The target was the YiiD C-terminal domain-containing protein from Neisseria sp.

Target sequence: MTPQELQHFLHTHIPATAALQLEVTACNGGSVGMNMPHAPNRNHKNTVFGGSISLAATTCGWAAAHLLCPEAQGNIVIQESRFRYLQPALNGLQLTAETPSEEETAAFRTMLAETGKGKISLKVNVFSDGLPVAVMQGRYVALAAKD

Starting minibinder sequence: DLELSESSLSSILKEIKKEFGLDDSTFGQILSNGYSAYSEDEDEESFEFDANNYIVYIFNAFYEYFKENGEDGEDFDDFAKKFLSLLDRYLRED

Folding the sequences together gives this model.
């Protein structure tokens, strides 16, 4: 799946991502990179709105989980997230989902296959102008098709 | 210890990105590698962002990138010289 294909998928199935103008810059084996522009996401202080940051980071982690476990066919939800806002973002964002270990990926996929519910914790680092502005840790749950 | 401002650090990183023609994907991956190393060394319970400590990890992330992807070491030598030159300039202006 190319970055352009993933971006189109996200914008189509999660329309809020189109409204924030999220762009996919990389998608290699669960390594996901994204950009988000400042202008549609600014607050009254002309920094990036914290809600837009959390939406972008949550989506970035979701996309990573989707790429790690294609057999879930997008039946993936976030169960829990922790956000730490480190400093204001004065310009657009660069987001990167950290690639989990091969062991963590295998456990995620095996749990889904064996129990119908797979879980993985993913970390998304958020930058503006090269400075870290936020970090998110998210627990994502993949669900097998249910009747 | 350095007393580099966050805005000066941001300017250094922008100039490095431009000087070496790094696209957003590559730049983002380097930033993430540097931040990951930085955050592993921090106490989770009392974590506060320390720009002067962070710069050490981000320098190393760029250096490792250029070492792995550069030509015969010239690119990482050029990077190191440029980065240190920018650091000296911005410290004098601060």
């Amino acid at each position: 799946m190319t970055p352009q294909e993933l971006q189109h998928f996200l914008h189509t199935h999660i329309p809020a991502t189109a409204a924030l103008q999220l762009e996919v810059t990389a998608c290699n084996g669960g390594s996901v990179g994204m950009n988000m522009p400042h202008a549609p996401n600014r607050n009254h202080k002309n920094t990036v709105f914290g809600g837009s940051i959390s939406l972008a980071a949550t989506t970035c982690g979701w996309a990573a989980a989707h790429l790690l476990c294609p057999e879930a066919q997008g039946n993936i939800v976030i169960q829990e997230s922790r956000f730490r806002y480190l400093q204001p973002a004065l310009n657009g964002l660069q987001l990167t989902a950290e690639t989990p270990s091969e062991e963590e990926t295998a456990a995620f996929r095996t749990m889904l296959a064996e129990t119908g519910k797979g879980k993985i914790s993913l970390k998304v680092n958020v930058f503006s102008d090269g400075l870290p502005v936020a970090v998110m840790q998210g627990r994502y749950v993949a669900l097998a098709a249910k009747d | 210890d350095l007393e580099l401002s966050e805005s000066s650090l941001s300017s250094i990183l922008k100039e490095i990105k431009k000087e070496f023609g790094l696209d957003d994907s590559t730049f983002g991956q380097i930033l993430s590698n540097g931040y990951s190393a930085y955050s592993e060394d921090e106490d989770e319970e009392s974590f506060e962002f320390d720009a002067n400590n962070y710069i050490v990890y981000i320098f190393n992330a760029f250096y490792e990138y250029f070492k792995e992807n550069g030509e015969d070491g010239e690119d990482f030598d050029d990077f190191a010289k440029k980065f240190l030159s920018l650091l000296d300039r911005y410290l004098r202006e601060d």

All structures and binding outcomes here were computed, and none was tested by experiment.

Following E6S, D24S and S36H, the first design was predicted to bind about as strongly as the starting binder. Binder Asp24, on helix 2, had hydrogen-bonded to target Asn35, whereas Ser24 bonded through its backbone to target Gln94. Binder His36 gained a hydrogen bond to target Glu98, and position 6 still only grazed the target. These changes may have offset one another, and the starting binder remained the parent sequence for the next design.

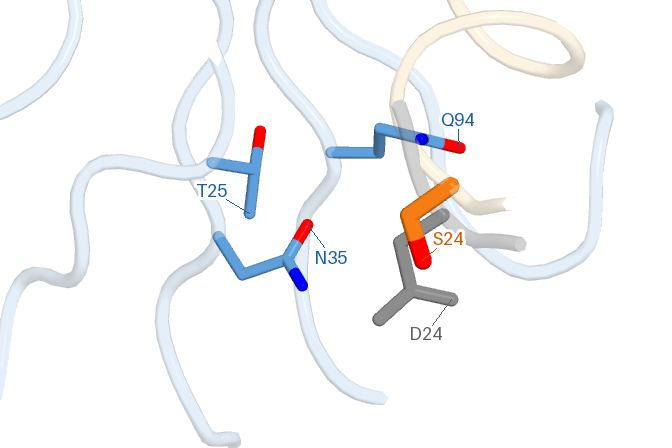
D24S near target Thr25, Asn35 and Gln94, with the old side chain gray, the new one orange and target residues blue. In every panel, a dashed line is a polar contact in that particular model; only those that persist from model to model count as bonds in the text.

In the model, S25G appeared to leave the binder better at binding the target. This helix 2 position only brushed target Thr25 and Ala26, whether as serine or glycine, so the contacts did not explain the gain. S25G became part of the parent sequence.

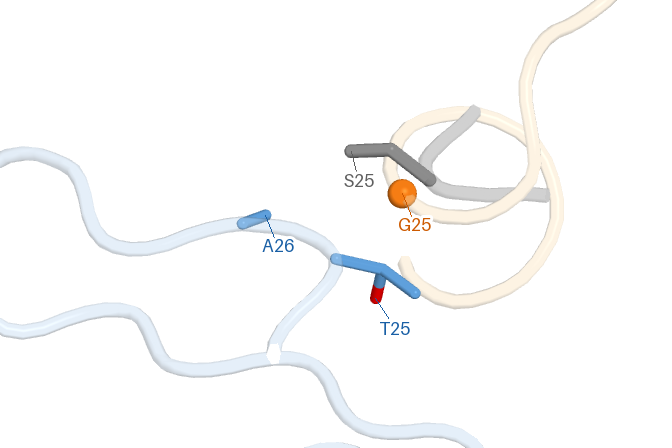
S25G beside target Thr25 and Ala26.

Y54L was a predicted setback. On helix 3, binder Tyr54 had rested against target Pro132 and hydrogen-bonded to the backbone of target Gly130. Leucine still reached the proline but had neither the hydroxyl nor the flat ring, and this design alone could not say which loss mattered. Tyrosine was retained.

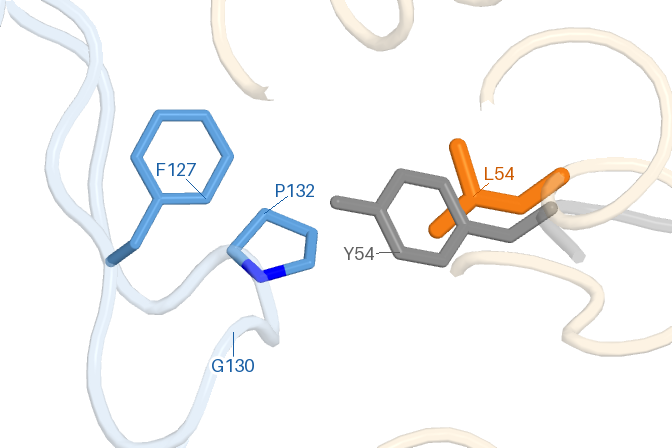
Y54L with target Phe127, Gly130 and Pro132.

Carrying S10L, L31V and F49V, the binder formed a far weaker predicted interaction than the parent sequence. Binder Ser10 had hydrogen-bonded to the backbone of target Asp129, binder Leu31 had lain against target Phe127 and Gly130, and binder Phe49 had covered target Leu131 and Pro132. The mutant could not be placed reliably on the target, and no single mutation could be blamed. All three were dropped.

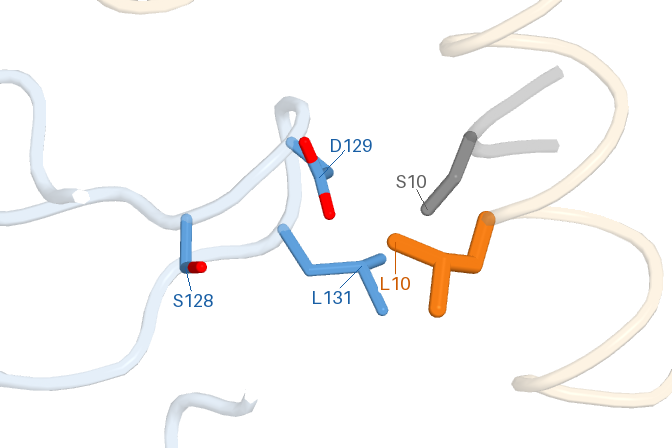
S10L near target Ser128, Asp129 and Leu131.

Introducing L31K brought a steep decline in predicted binding. The lysine still touched target Phe127 and Gly130, but elsewhere on helix 2, binder Asp24 lost its hydrogen bond to target Asn35, and binder Gly28 and Ser32 lost their hold on target Thr96. A charge on this nonpolar patch probably unsettled the seating of the helix. The parent sequence kept Leu31.

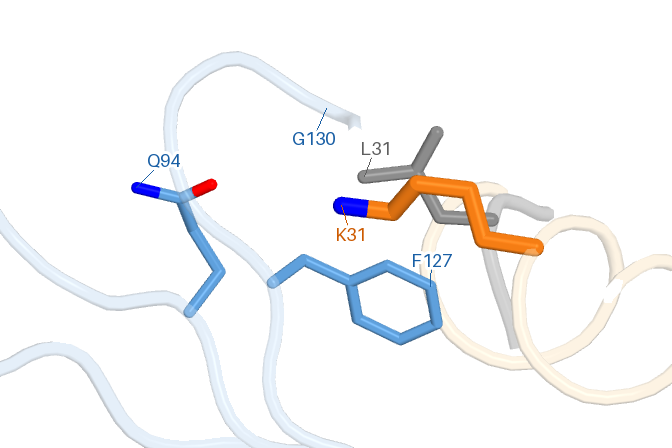
L31K with target Gln94, Phe127 and Gly130.

According to the structural model, S36N left binding essentially unaffected. In the parent sequence, Ser36 on helix 2 already hydrogen-bonded to target Glu98 and Asn125. The longer amide kept those partners and also reached target Lys123, perhaps gaining little because surface hydrogen bonds compete with water. The parent sequence was unchanged.

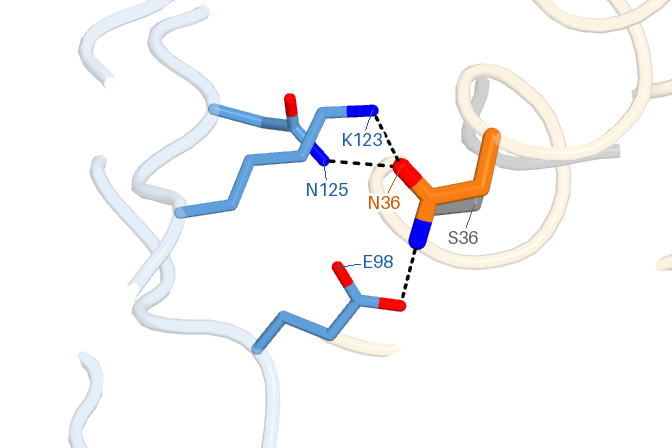
S36N with target Glu98, Lys123 and Asn125.

Following E44K, the binder was expected to bind about as strongly as before. Binder Glu44, in a loop, had made a backbone hydrogen bond to target Arg84, while Lys44 made no lasting contact. Tolerance of both the lost bond and the reversed charge suggested that this position contributed little. The mutation was not kept.

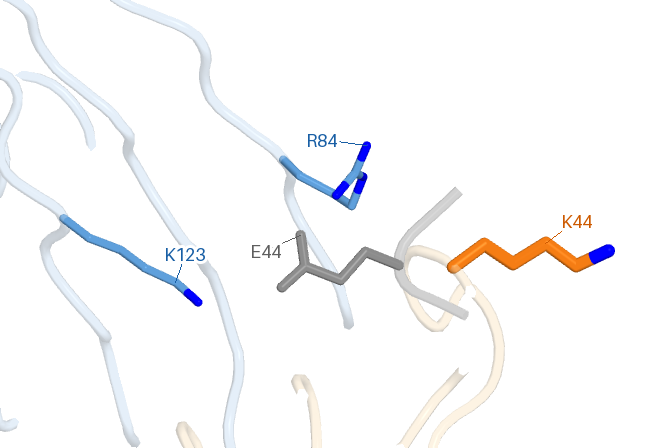
E44K near target Arg84 and Lys123.

In the model, L13P appeared to leave the binder much worse at binding. Binder Leu13 had sat against target Gly130, and proline gave up that contact. Lacking a backbone amide hydrogen, proline may also have distorted helix 1. A salt bridge gained between binder Lys14 and target Asp129 did not compensate, and the design was set aside.

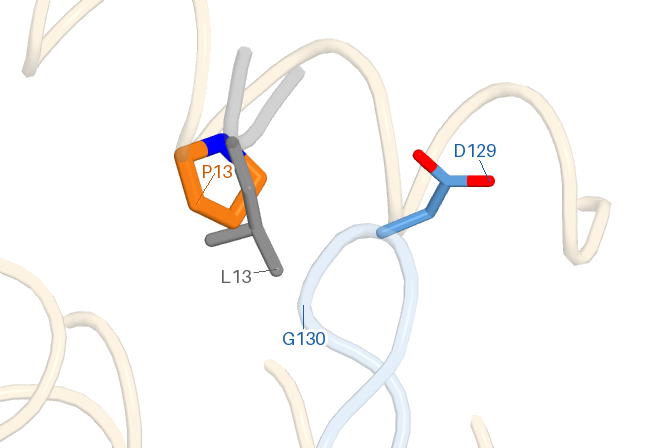
L13P beside target Asp129 and Gly130.

L9W was likely a step backward for predicted binding. Binder Leu9, also on helix 1, had made a nonpolar contact with target Leu131. Tryptophan found no stable contact, possibly because its bulky ring did not fit the same space. Although binder Tyr54 now touched target Leu131, the design fell short and leucine stayed.

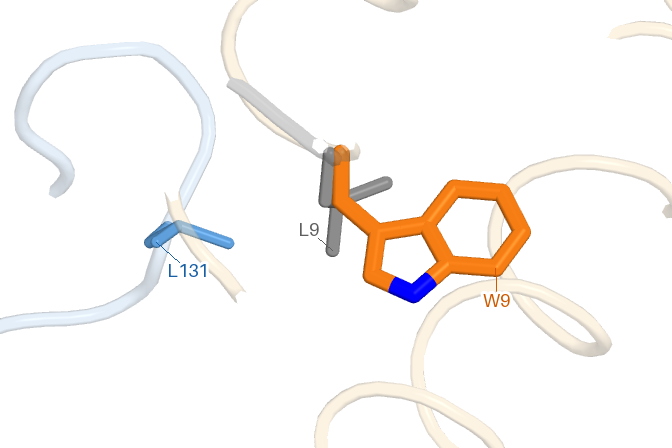
L9W beside target Leu131.

Carrying Y54F, the binder formed a modelled interaction that roughly matched that of the parent sequence. Binder Phe54 stayed against target Pro132 but lost the hydrogen bond to the backbone of target Gly130. Leucine had lost the same bond and fared worse, so the aromatic ring, a good partner for proline, seemed to matter more than the hydroxyl. The parent sequence kept Tyr54.

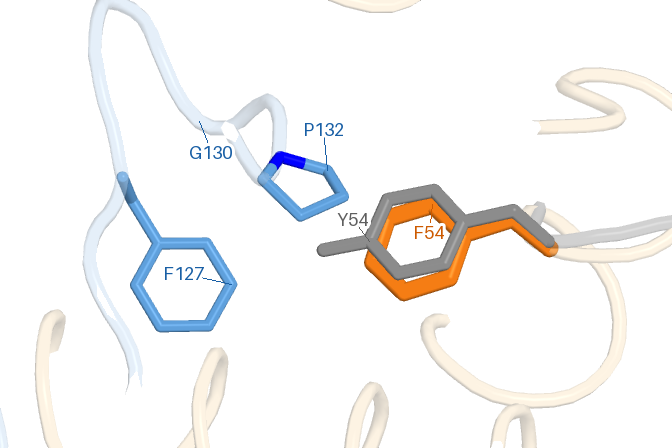
Y54F with target Phe127, Gly130 and Pro132.

Introducing E6S, D24F and Y54G together produced a large decline in predicted binding. Binder Glu6 had leaned on target Leu131, and binder Asp24 had touched target Thr25 and hydrogen-bonded to target Asn35. The mutant had no trustworthy bound structure. Removing the binder's ring from target Pro132 was a plausible cause, given Y54L, but it could not be separated from the other mutations. None was carried forward.

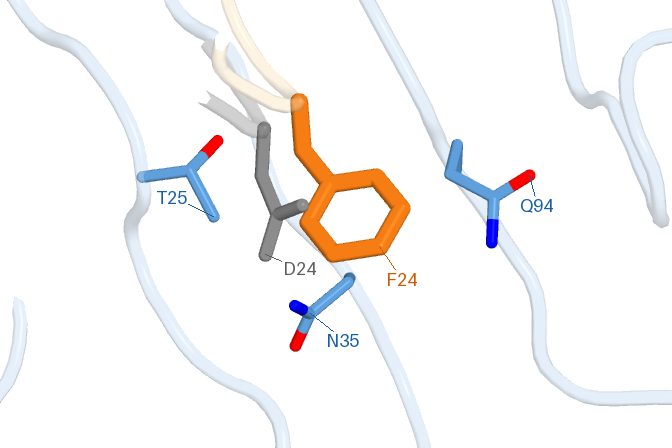
D24F near target Thr25, Asn35 and Gln94.

According to the structural model, S10L, L13V and S39T greatly decreased binding. The binder's placement was again uncertain. Binder Ser10 and Leu13 had held the target loop at Asp129 and Gly130, while binder Ser39 had only skimmed target Lys123. Both designs containing S10L fared badly, which cast suspicion on it, though it was never tested alone. The parent sequence stood.

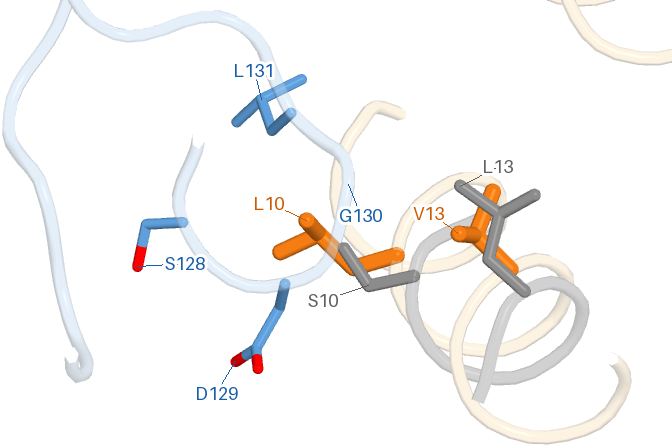
S10L and L13V with target Ser128, Asp129, Gly130 and Leu131.

Following S32M, the binder was predicted to bind far more weakly. Binder Ser32, on helix 2, had fitted against target Thr96 and hydrogen-bonded to target Asn125. Methionine touched target Thr96 and Glu98 but lost that bond, and binder Tyr35 also lost contact with target Asn125. The site seemed to need a small polar residue that let the helix lie close to the target's strands. Serine was retained.

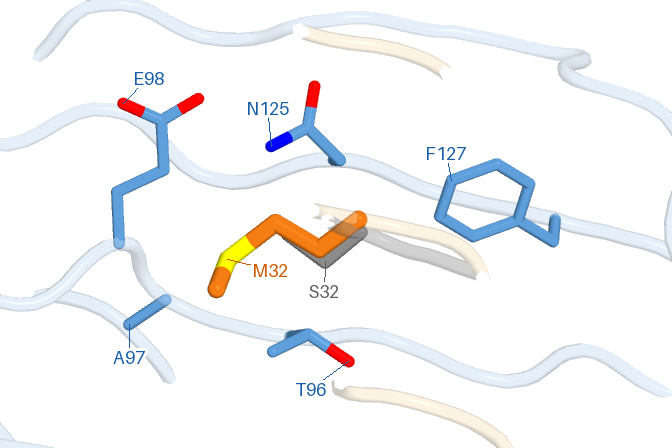
S32M among target Thr96, Ala97, Glu98, Asn125 and Phe127.

In the model, Y35F, S36N and S46N together appeared to improve binding. Binder Phe35 kept the tyrosine's contacts with target Leu86, Asn125, Phe127, Pro132 and Val135. Binder Asn36 added a hydrogen bond to target Lys123, binder Glu44 settled against target Arg84, and binder loop position 46 had no persistent contact before or after. Since S36N alone had been neutral, shedding a hydroxyl in a largely nonpolar site was a reasonable explanation, but neither Y35F nor S46N was isolated. All three mutations entered the parent sequence.

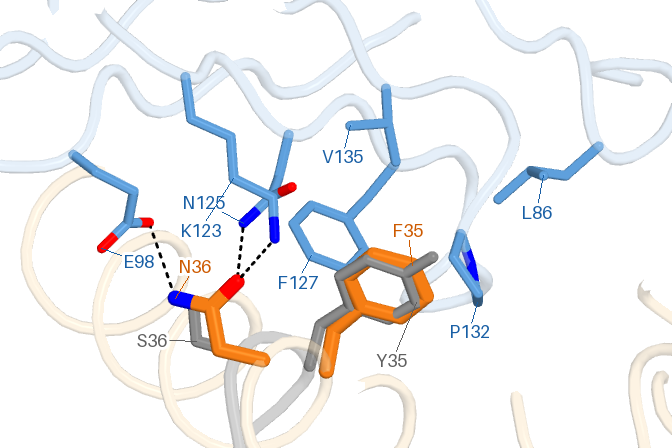
Y35F and S36N with target Leu86, Glu98, Lys123, Asn125, Phe127, Pro132 and Val135.

F35V was a major predicted setback. Valine still touched target Phe127 and Pro132 but no longer reached target Leu86, Asn125 or Val135. Along helix 2, binder Gly28 and Ser32 lost contacts with target Thr96, and binder Asn36 lost its bond to target Asn125. The large ring apparently both filled this site and steadied its neighbors, and the parent sequence kept Phe35.

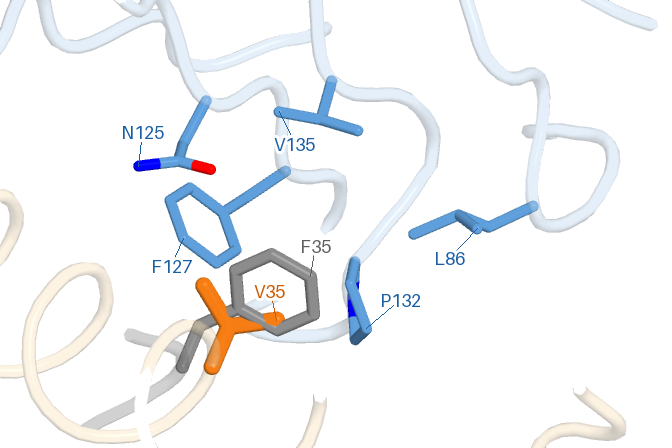
F35V among target Leu86, Asn125, Phe127, Pro132 and Val135.

Carrying E6K, the binder formed a stronger predicted interaction than the parent sequence. On helix 1, binder Lys6 kept the contact with target Leu131 and added a hydrogen bond to target Gln87, which binder Phe49 now also touched. Lysine's long chain and terminal donor probably suited this pairing of nonpolar and polar partners. Removing the negative charge may not have been enough, since E6S had shown no benefit, albeit only alongside other mutations. E6K was kept.

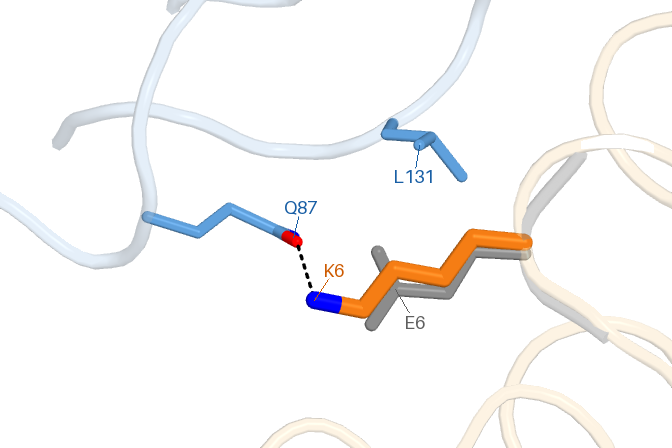
E6K with target Gln87 and Leu131.

The best design overall carried E6K, S25G, Y35F, S36N and S46N. Its interface was modelled with confidence, and its predicted binding was far better than that of the starting binder.

Final sequence: DLELSKSSLSSILKEIKKEFGLDDGTFGQILSNGFNAYSEDEDEENFEFDANNYIVYIFNAFYEYFKENGEDGEDFDDFAKKFLSLLDRYLRED

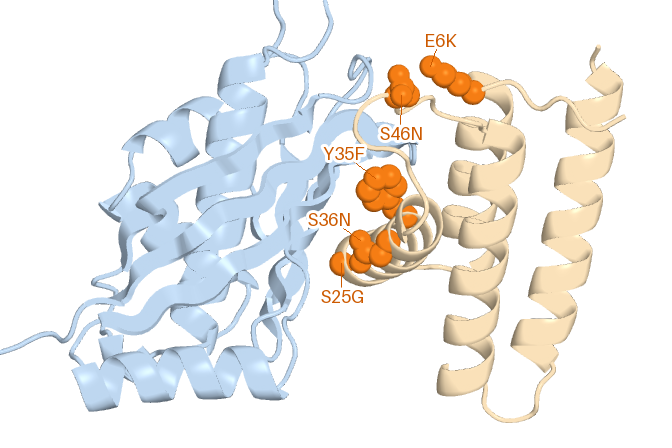
The whole final complex, with the target pale blue, the binder pale orange and side chains that differ from the start as orange spheres.

The predictions favored a binder that laid helix 2 closely across the target's strands. That called for an aromatic ring at binder position 35, phenylalanine in the best design, over the patch around target Phe127 and Pro132. Beside it, the binder did best with nonpolar Leu31 against target Phe127 and small, polar Ser32 bonding to target Asn125.

Around the target stretch from Asp129 to Pro132, the predictions favored leucines at binder positions 9 and 13 and either tyrosine or phenylalanine at 54. Binder Lys6 extended the interface to target Gln87, and binder Gly25 helped for reasons that remained unclear. Binder Ser10 and Phe49 looked worth preserving, though that evidence came only from combined mutations, while binder positions 36 and 44 tolerated the polar replacements tried.

Within the binder, the predictions disfavored a positive charge at 31, a long side chain at 32, a bulky ring at 9, proline at 13, and smaller aliphatic residues in place of the rings at 35 and 54.